User: The target is the Phi13 family phage major tail protein from Enterococcus cecorum.

Target sequence: MALVGFKKATIAVLNDELKVVSTKKYVVEGKQGKGATSSFELSGLSSEAVKAYGSDVAYYVVQDGVGDPNMKLNLLDLPFDIENEILGTLKKSEGLFLYGEATKAPNVAIMLESKALNGERVAVGIFCGKFSKDSMSANTKEDKTPTPEPDEYTVAISAKTIDDKAQYVAKAVGDTAVTALENLLFVNAAA

Starting minibinder: SNLVSEEDRQEYRMAQGDLQNDRMFLRNAERSGGAPPELIEFLQRDIRLLRELIAAYEELFAAAQ

Structure prediction before any mutation:
């Protein structure tokens, strides 16, 4: 079952320069207490492929969204603290949560990773996204037997400038290509 | 009597999503004309395997009715 879903999601909060804020890079993996059996759907993209150098396998980078570039992302067990941070829902010192109209969702970089049947690493990257959660993810009474469902998030995708080109989404196959993608997605802010 | 696990249902849903995404990447790669052949070959192979896996799950679910 090497290519079914992504077993690992890495989400990093970005500053205004689209660099990773220290301590705000989170890994979510499968198994009990890990959310990472994820599915996703990309929309609103038109594309130009760009080959990234790795010695083994090139990757595809999608540029130039048309309309509203977005991703629908299903995560099973996203820890509550991480969810609140990426949605911009902040705890008040009064213990009050504010949601819905929050425009404080930070920019994030996202990497979804799995392995191919031959053991090669496979990844999809989002260079700059903003999470939102549709309140419509609650149970519907139309289902005969409600089952636990992953939380569904919408990620609005915007570009990151890399080598003077706007980059939205990338796919990488192979250890070298996945490492190169990771380095492009998660640039640490200066110490 | 129920031969279908929750894990089987979850894997079926994930395979459907993966197939949809691979088709999107392949369509974009073909439209752009700049995608590496190795990526195109990977996507084509992965789509075939996902179709086979989905069909196998659908047979399993039908047999469990």
């Amino acid at each position: 079952m090497a290519l079914v879903g992504f077993k690992k999601a890495t989400i990093a909060v970005l500053n205004d320069e689209l660099k990773v804020v220290s301590t705000k890079k989170y890994v979510v993996e499968g198994k009990q207490g890990k959310g990472a059996t994820s599915s996703f759907e990309l929309s609103g993209l038109s594309s130009e492929a760009v080959k990234a150098y790795g010695s083994d396998v090139a990757y595809y980078v999608v540029q130039d969204g048309v309309g509203d570039p977005n991703m629908k992302l299903n995560l099973l067990d996203l820890p509550f603290d991480i969810e609140n941070e990426i949605l911009g829902t902040l705890k008040k010192s009064e213990g009050l949560f504010l949601y819905g109209e929050a425009t404080k969702a930070p920019n994030v970089a996202i990497m979804l990773e799995s392995k191919a049947l031959n053991g090669e690493r496979v990844a999809v990257g989002i260079f700059c996204g903003k999470f939102s959660k549709d309140s419509m993810s609650a149970n519907t009474k139309e289902d005969k037997t409600p089952t636990p469902e992953p939380d569904e998030y919408t990620v609005a995708i915007s570009a990151k400038t890399i080598d003077d080109k706007a980059q939205y989404v990338a796919k990488a196959v192979g250890d070298t290509a996945v490492t190169a993608l990771e380095n492009l997605l998660f640039v640490n802010a200066a110490a | 009597s129920n031969l279908v696990s929750e894990e089987d249902r979850q894997e079926y849903r994930m395979a459907q999503g993966d197939l949809q995404n691979d088709r999107m990447f392949l369509r974009n790669a073909e439209r752009s004309g700049g995608a590496p052949p190795e990526l195109i070959e990977f996507l084509q192979r992965d789509i075939r395997l996902l179709r086979e896996l989905i069909a196998a799950y659908e047979e399993l679910f039908a047999a469990a009715q």

Expert: All structures and binding outcomes here are model predictions, not measurements.

User: What does Asp18Gly + Phe25Val + Ala29Lys + Pro36Thr do to the binder?

Expert: Three changes lie in helix 1, and Pro36 in the loop. Their original contacts are unknown, since the starting design cannot be placed reliably. This step is predicted to weaken binding. The variant cannot be placed either, so contacts offer no explanation. The start remains the reference, the design to beat.

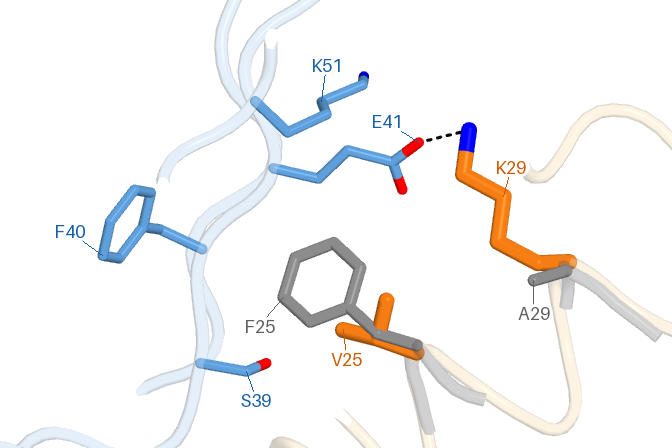
Phe25Val and Ala29Lys near target Phe40, Glu41 and Lys51, with the old binder overlaid on the new pose, old side chains gray, new ones orange and target residues blue. Dashes in these pictures mark polar contacts in a single prediction; some don't hold up in repeat predictions, and the text doesn't count them.

User: And Leu39Phe, in helix 2?

Expert: Leu39 has no dependable contacts to compare. The change is predicted to strengthen binding and becomes the reference. Phe39 rests against target Tyr59, Lys171 and Val173, so its larger, flat ring probably anchors the binder on these strands.

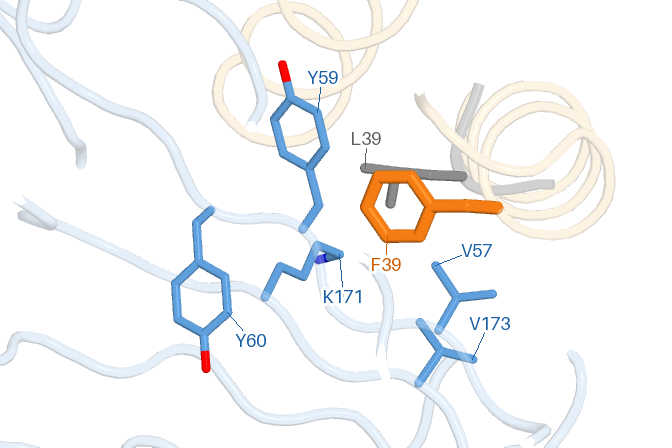
Leu39Phe with target Tyr59, Lys171 and Val173.

User: What about Gly17Ile + Asn28His?

Expert: In helix 1, Gly17 grazes target Phe40, while Asn28 meets target Tyr59 through packing and a backbone hydrogen bond. The variant is expected to be a stronger binder, and both changes stay. Ile17 lies against target Glu41. His28 contacts target Leu45, Ser46, Tyr60 and Val62, hydrogen-bonding to Ser46's backbone and, through its own backbone, to Tyr60. Either larger side chain may help by covering more surface.

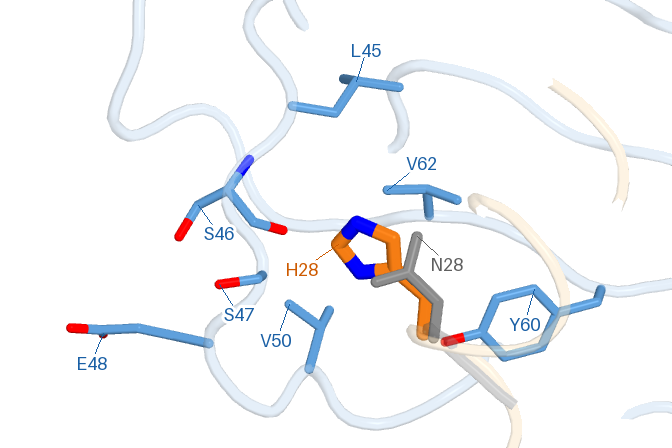
Asn28His with target Leu45, Ser46, Tyr60 and Val62.

User: How does Ala29Ser + Leu43Arg fare?

Expert: Ala29 in helix 1 touches target Tyr60, and Leu43 in helix 2 touches target Lys171. The pair is predicted to weaken binding greatly, so the reference stands. No reliable pose remains. Arginine may repel that lysine, though the polar serine could also contribute.

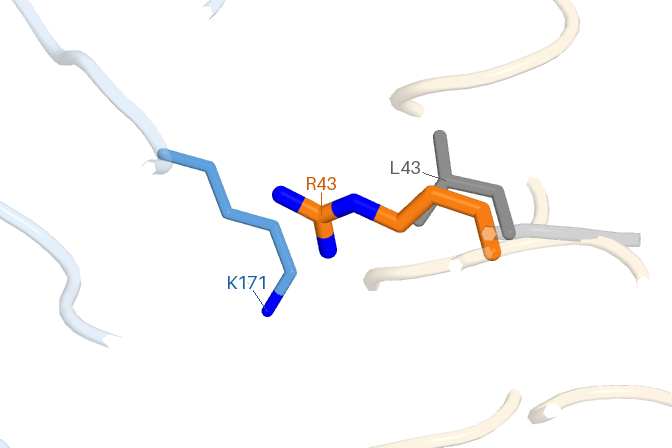
Leu43Arg beside target Lys171, overlaid on the earlier pose.

User: What happens with Phe42Val?

Expert: From helix 2, Phe42 covers target Ala116, Val122 and Val173. The variant is expected to be a much weaker binder and is dropped. Val42 reaches only Val173, suggesting it is too small for this hydrophobic patch. Binder Leu50 also loses target Leu117, although Asp18 gains target Val4.

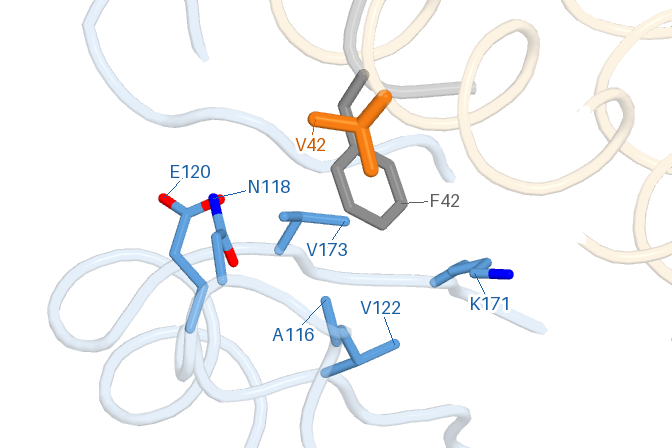
Phe42Val with target Ala116, Val122 and Val173.

User: And Gln20Arg?

Expert: Gln20, in helix 1, leans on target Glu41 and hydrogen-bonds to it. Predicted binding is essentially unchanged, so the reference keeps glutamine. Arg20 forms a salt bridge with the same glutamate, apparently an even trade of polar interactions.

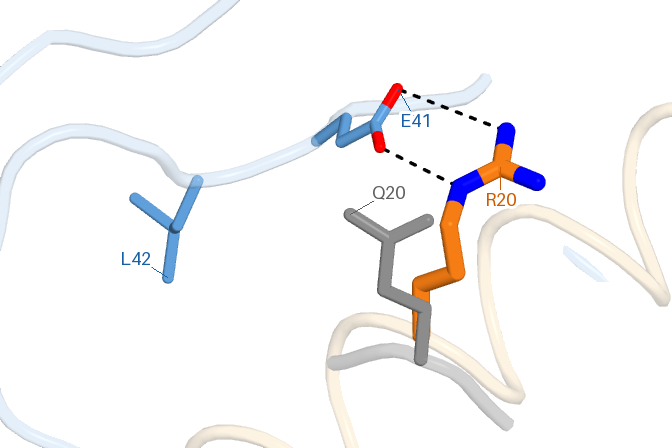
Gln20Arg with target Glu41 and Leu42.

User: What about Ile17Val + Met24Arg + Ala35Val + Glu38Ser?

Expert: Ile17 touches target Glu41, Met24 in the same helix covers target Leu42 and Leu45, and the loop's Ala35 meets target Tyr60. Glu38, in helix 2, has no lasting contact. This step is predicted to weaken binding sharply and is discarded. The binder can no longer be placed confidently. A charge against two leucines is a plausible cause, but no change is isolated.

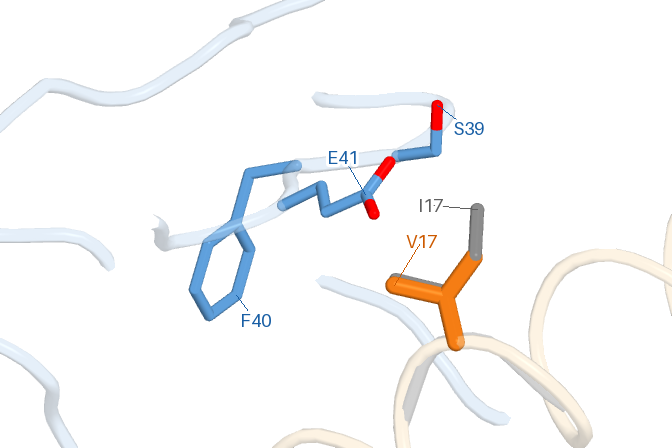
Ile17Val near target Ser39, Phe40 and Glu41, overlaid on the earlier pose.

User: What does Met14Ile + Glu41Ala do?

Expert: Met14, in helix 1, contacts target Val4, Ser38 and Ser39. The binder's own Glu41, in helix 2, has no regular target partner. The pair is predicted to strengthen binding, giving a new reference. Ile14 retains Val4 and Ser39, while Ala41 stays unengaged. The contacts show no obvious gain, but the less flexible isoleucine may fit more snugly.

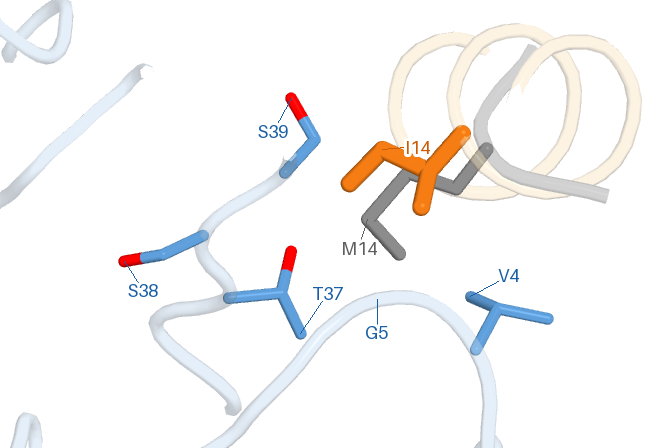
Met14Ile with target Val4, Ser38 and Ser39.

User: And Ala35Leu?

Expert: In this reference, Ala35 has no persistent target contact. A much weaker binder is expected, so alanine stays. Leu35 gains a contact with target Ala52, which does not explain the loss. Perhaps the loop accommodates bulk poorly.

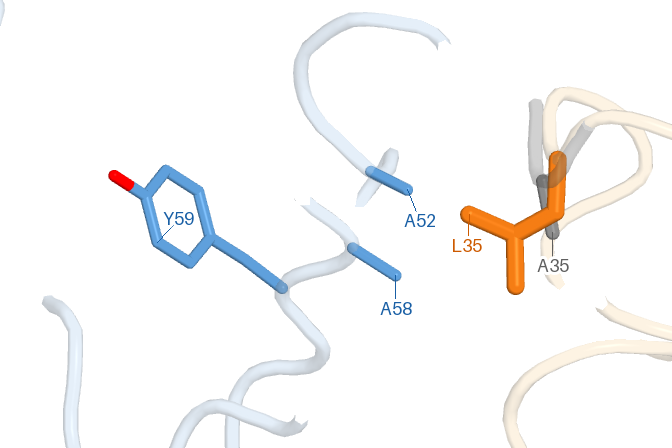
Ala35Leu with target Ala52, Ala58 and Tyr59.

User: How about Gln20Arg + Gln44Arg + Leu49Glu + Arg51Glu?

Expert: Gln20 hydrogen-bonds to target Glu41. In helix 2, Leu49 rests on target Leu117, while Gln44 and Arg51 lack steady partners. The combination is expected to be a stronger binder and becomes the reference. Arg20 forms its salt bridge, Glu49 brushes target Ala2 and Leu117, and Arg44 and Glu51 remain free.

Early helix 1 also engages: Glu7 meets target Gly35, Asp8 forms a salt bridge with target Lys34, and Glu11 lies against that lysine. The redistributed charges may favor this seating. Gln20Arg alone makes little difference in an earlier reference, so it is unlikely to be the whole cause.

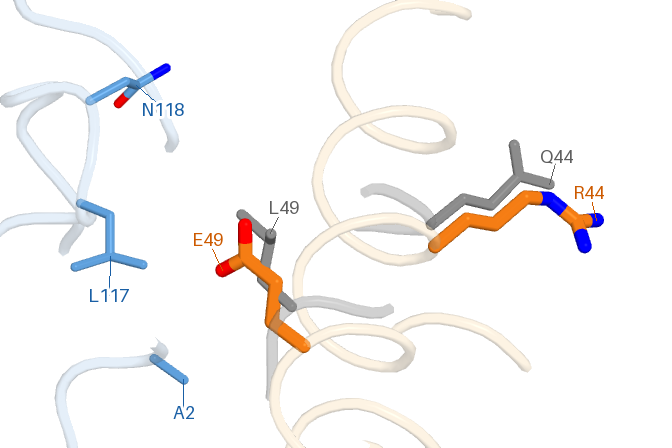
Leu49Glu and Gln44Arg with target Ala2, Leu117 and Asn118.

User: What comes of Arg31Met + Ala35Leu + Pro36Val + Leu50Arg?

Expert: Arg31, late in helix 1, skims target Ser47. Ala35, Pro36 and helix 2's Leu50 touch target Tyr59, Ser55 and Ala2, respectively. Together the changes are predicted to weaken binding greatly, and none is kept. Met31 settles on Ser47, Leu35 disengages, Val36 moves to target Ala52 and Tyr53, and Arg50 only grazes target Val4. Contacts with target Lys34 and Gly35 vanish. Leu35 is a likely contributor, given its effect alone.

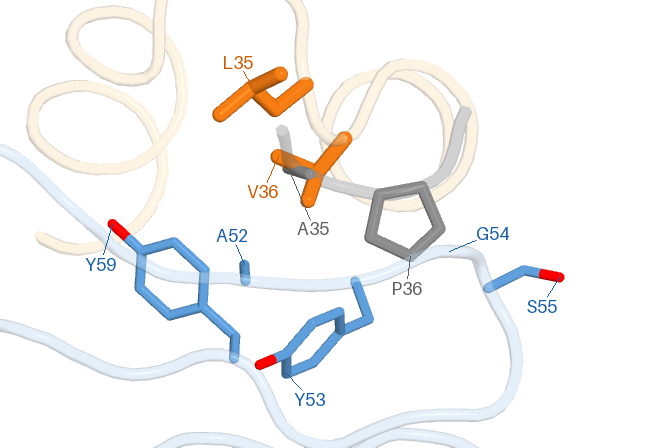
Pro36Val and Ala35Leu with target Ala52, Tyr53, Ser55 and Tyr59.

User: And Ile14Tyr + His28Phe + Arg31Glu + Pro36Ser?

Expert: Ile14 now contacts target Val4, Thr37 and Ser39. His28 sits against target Ser46, Val50 and Val61, hydrogen-bonding to Ser46's backbone. Arg31 skims target Ser47, and Pro36 meets target Ser55. This is expected to be a far weaker binder, leaving the reference in place. Both new rings pack broadly, Tyr14 adding target Ala36 and Ser38, but Phe28 cannot make histidine's side-chain hydrogen bond. Glu31 loses contact, and Ser36 scarcely reaches target Val57. The missing bond may matter, as may the release of target Lys34 and Gly35.

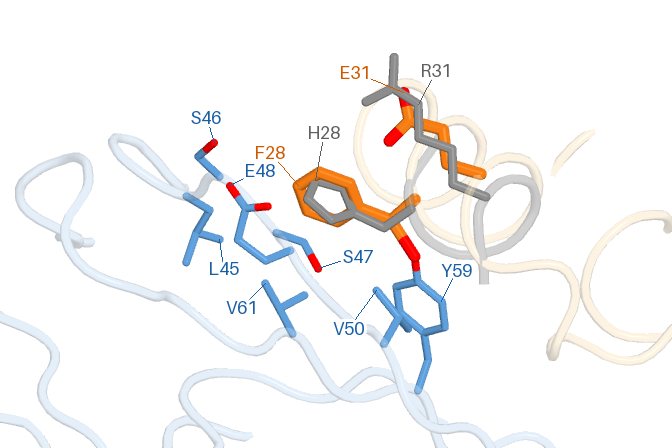
His28Phe and Arg31Glu with target Ser46, Ser47, Tyr59 and Val61.

User: What about Ile14Met alone?

Expert: Ile14 spans target Val4, Thr37 and Ser39. Restoring methionine is predicted to weaken binding substantially, so isoleucine stays. Met14 keeps only Val4, and target Lys34 and Gly35 are again released. The branched isoleucine probably helps seat this end of helix 1.

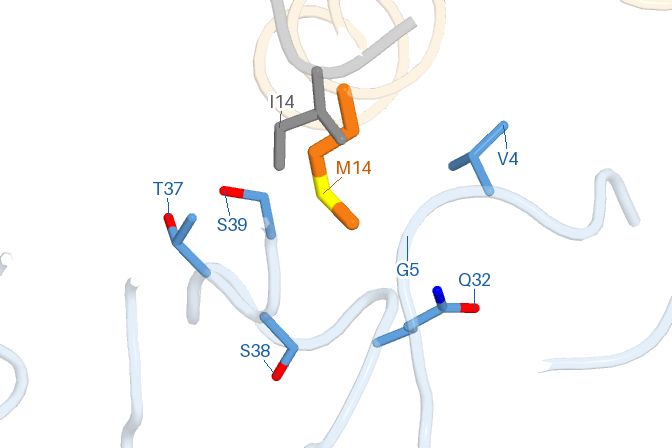
Ile14Met with target Val4, Thr37 and Ser39.

User: How does Arg20Tyr + Asn21Leu + Met24Ile + His28Leu fare?

Expert: Along helix 1, Arg20 pairs with target Glu41, and Met24 covers target Leu42 and Leu45. Asn21 hydrogen-bonds to the target backbone at Phe40 and Leu42, as His28 does at Ser46. A far weaker binder is expected, and the reference holds. The pose shifts: Leu21 touches target Phe6 and Phe40, Ile24 keeps only Leu42, and Leu28 lies along target Leu45 to Ser47. Tyr20 gains a hydrogen bond to Leu42's backbone, but this probably cannot replace the salt bridge and the bonds from Asn21 and His28.

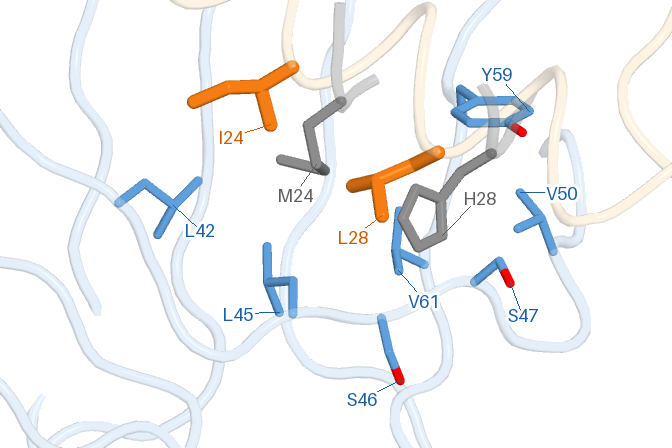
His28Leu and Met24Ile with target Leu42, Leu45 and Ser46.

User: And Asp18Ser + Phe39Arg?

Expert: Asp18 hydrogen-bonds to the backbone of target Gly5, and Phe39 nestles among target Tyr59, Lys171 and Val173. The pair is predicted to weaken binding severely and is dropped. No dependable pose survives. Swapping the ring for a positive charge beside Lys171 could be responsible, as could losing the aspartate's bond.

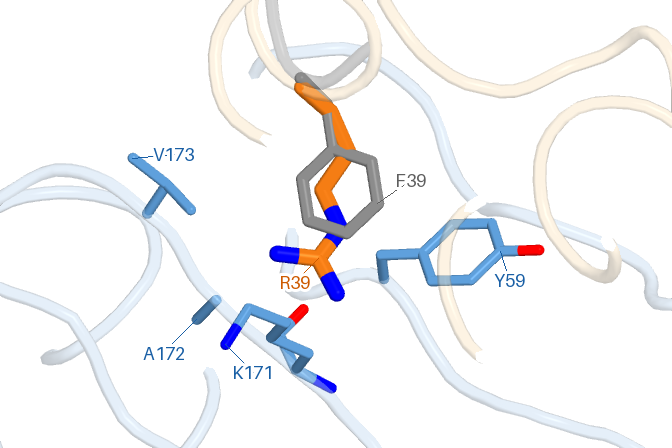
Phe39Arg near target Tyr59, Lys171 and Val173, overlaid on the earlier pose.

User: Which design is best overall?

Expert: The reference carrying Met14Ile + Gly17Ile + Gln20Arg + Asn28His + Leu39Phe + Glu41Ala + Gln44Arg + Leu49Glu + Arg51Glu. It has a confidently modelled interface and is expected to be a much stronger binder than the start.

Final sequence: SNLVSEEDRQEYRIAQIDLRNDRMFLRHAERSGGAPPEFIAFLRRDIRELEELIAAYEELFAAAQ

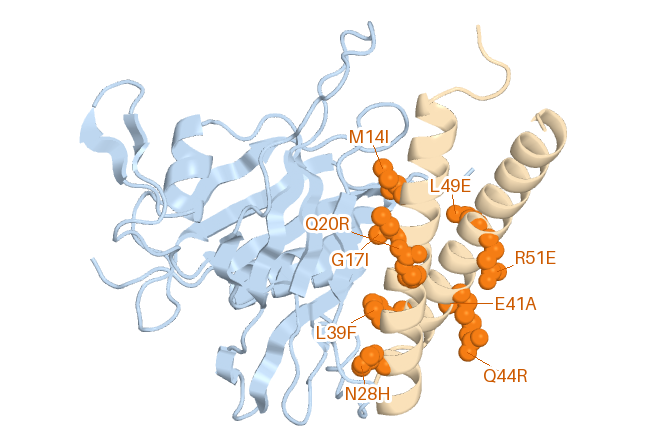
The final complex, with the target pale blue, the binder pale orange and side chains differing from the start as orange spheres.

User: What does this target want from a binder?

Expert: The predictions favor aromatic rings at binder positions 39 and 42, around target Val173, and isoleucine at 14, against target Val4, Thr37 and Ser39. Single changes support all three.

The modelled interface suggests further preferences, none isolated: hydrophobic Met24 and Phe25 over target Leu42, hydrogen bonds from Asp18, Asn21 and His28 to the target backbone, and salt bridges from Asp8 and Asp22 to target Lys34 and Lys171, respectively. Position 20 accepts glutamine or arginine.

The predictions disfavor shrinking binder residue 42 or enlarging 35. Less certainly, since these come from combined changes, they argue against arginine at the packing positions 24, 39, 43 and 50, and against purely hydrophobic side chains at 21 and 28.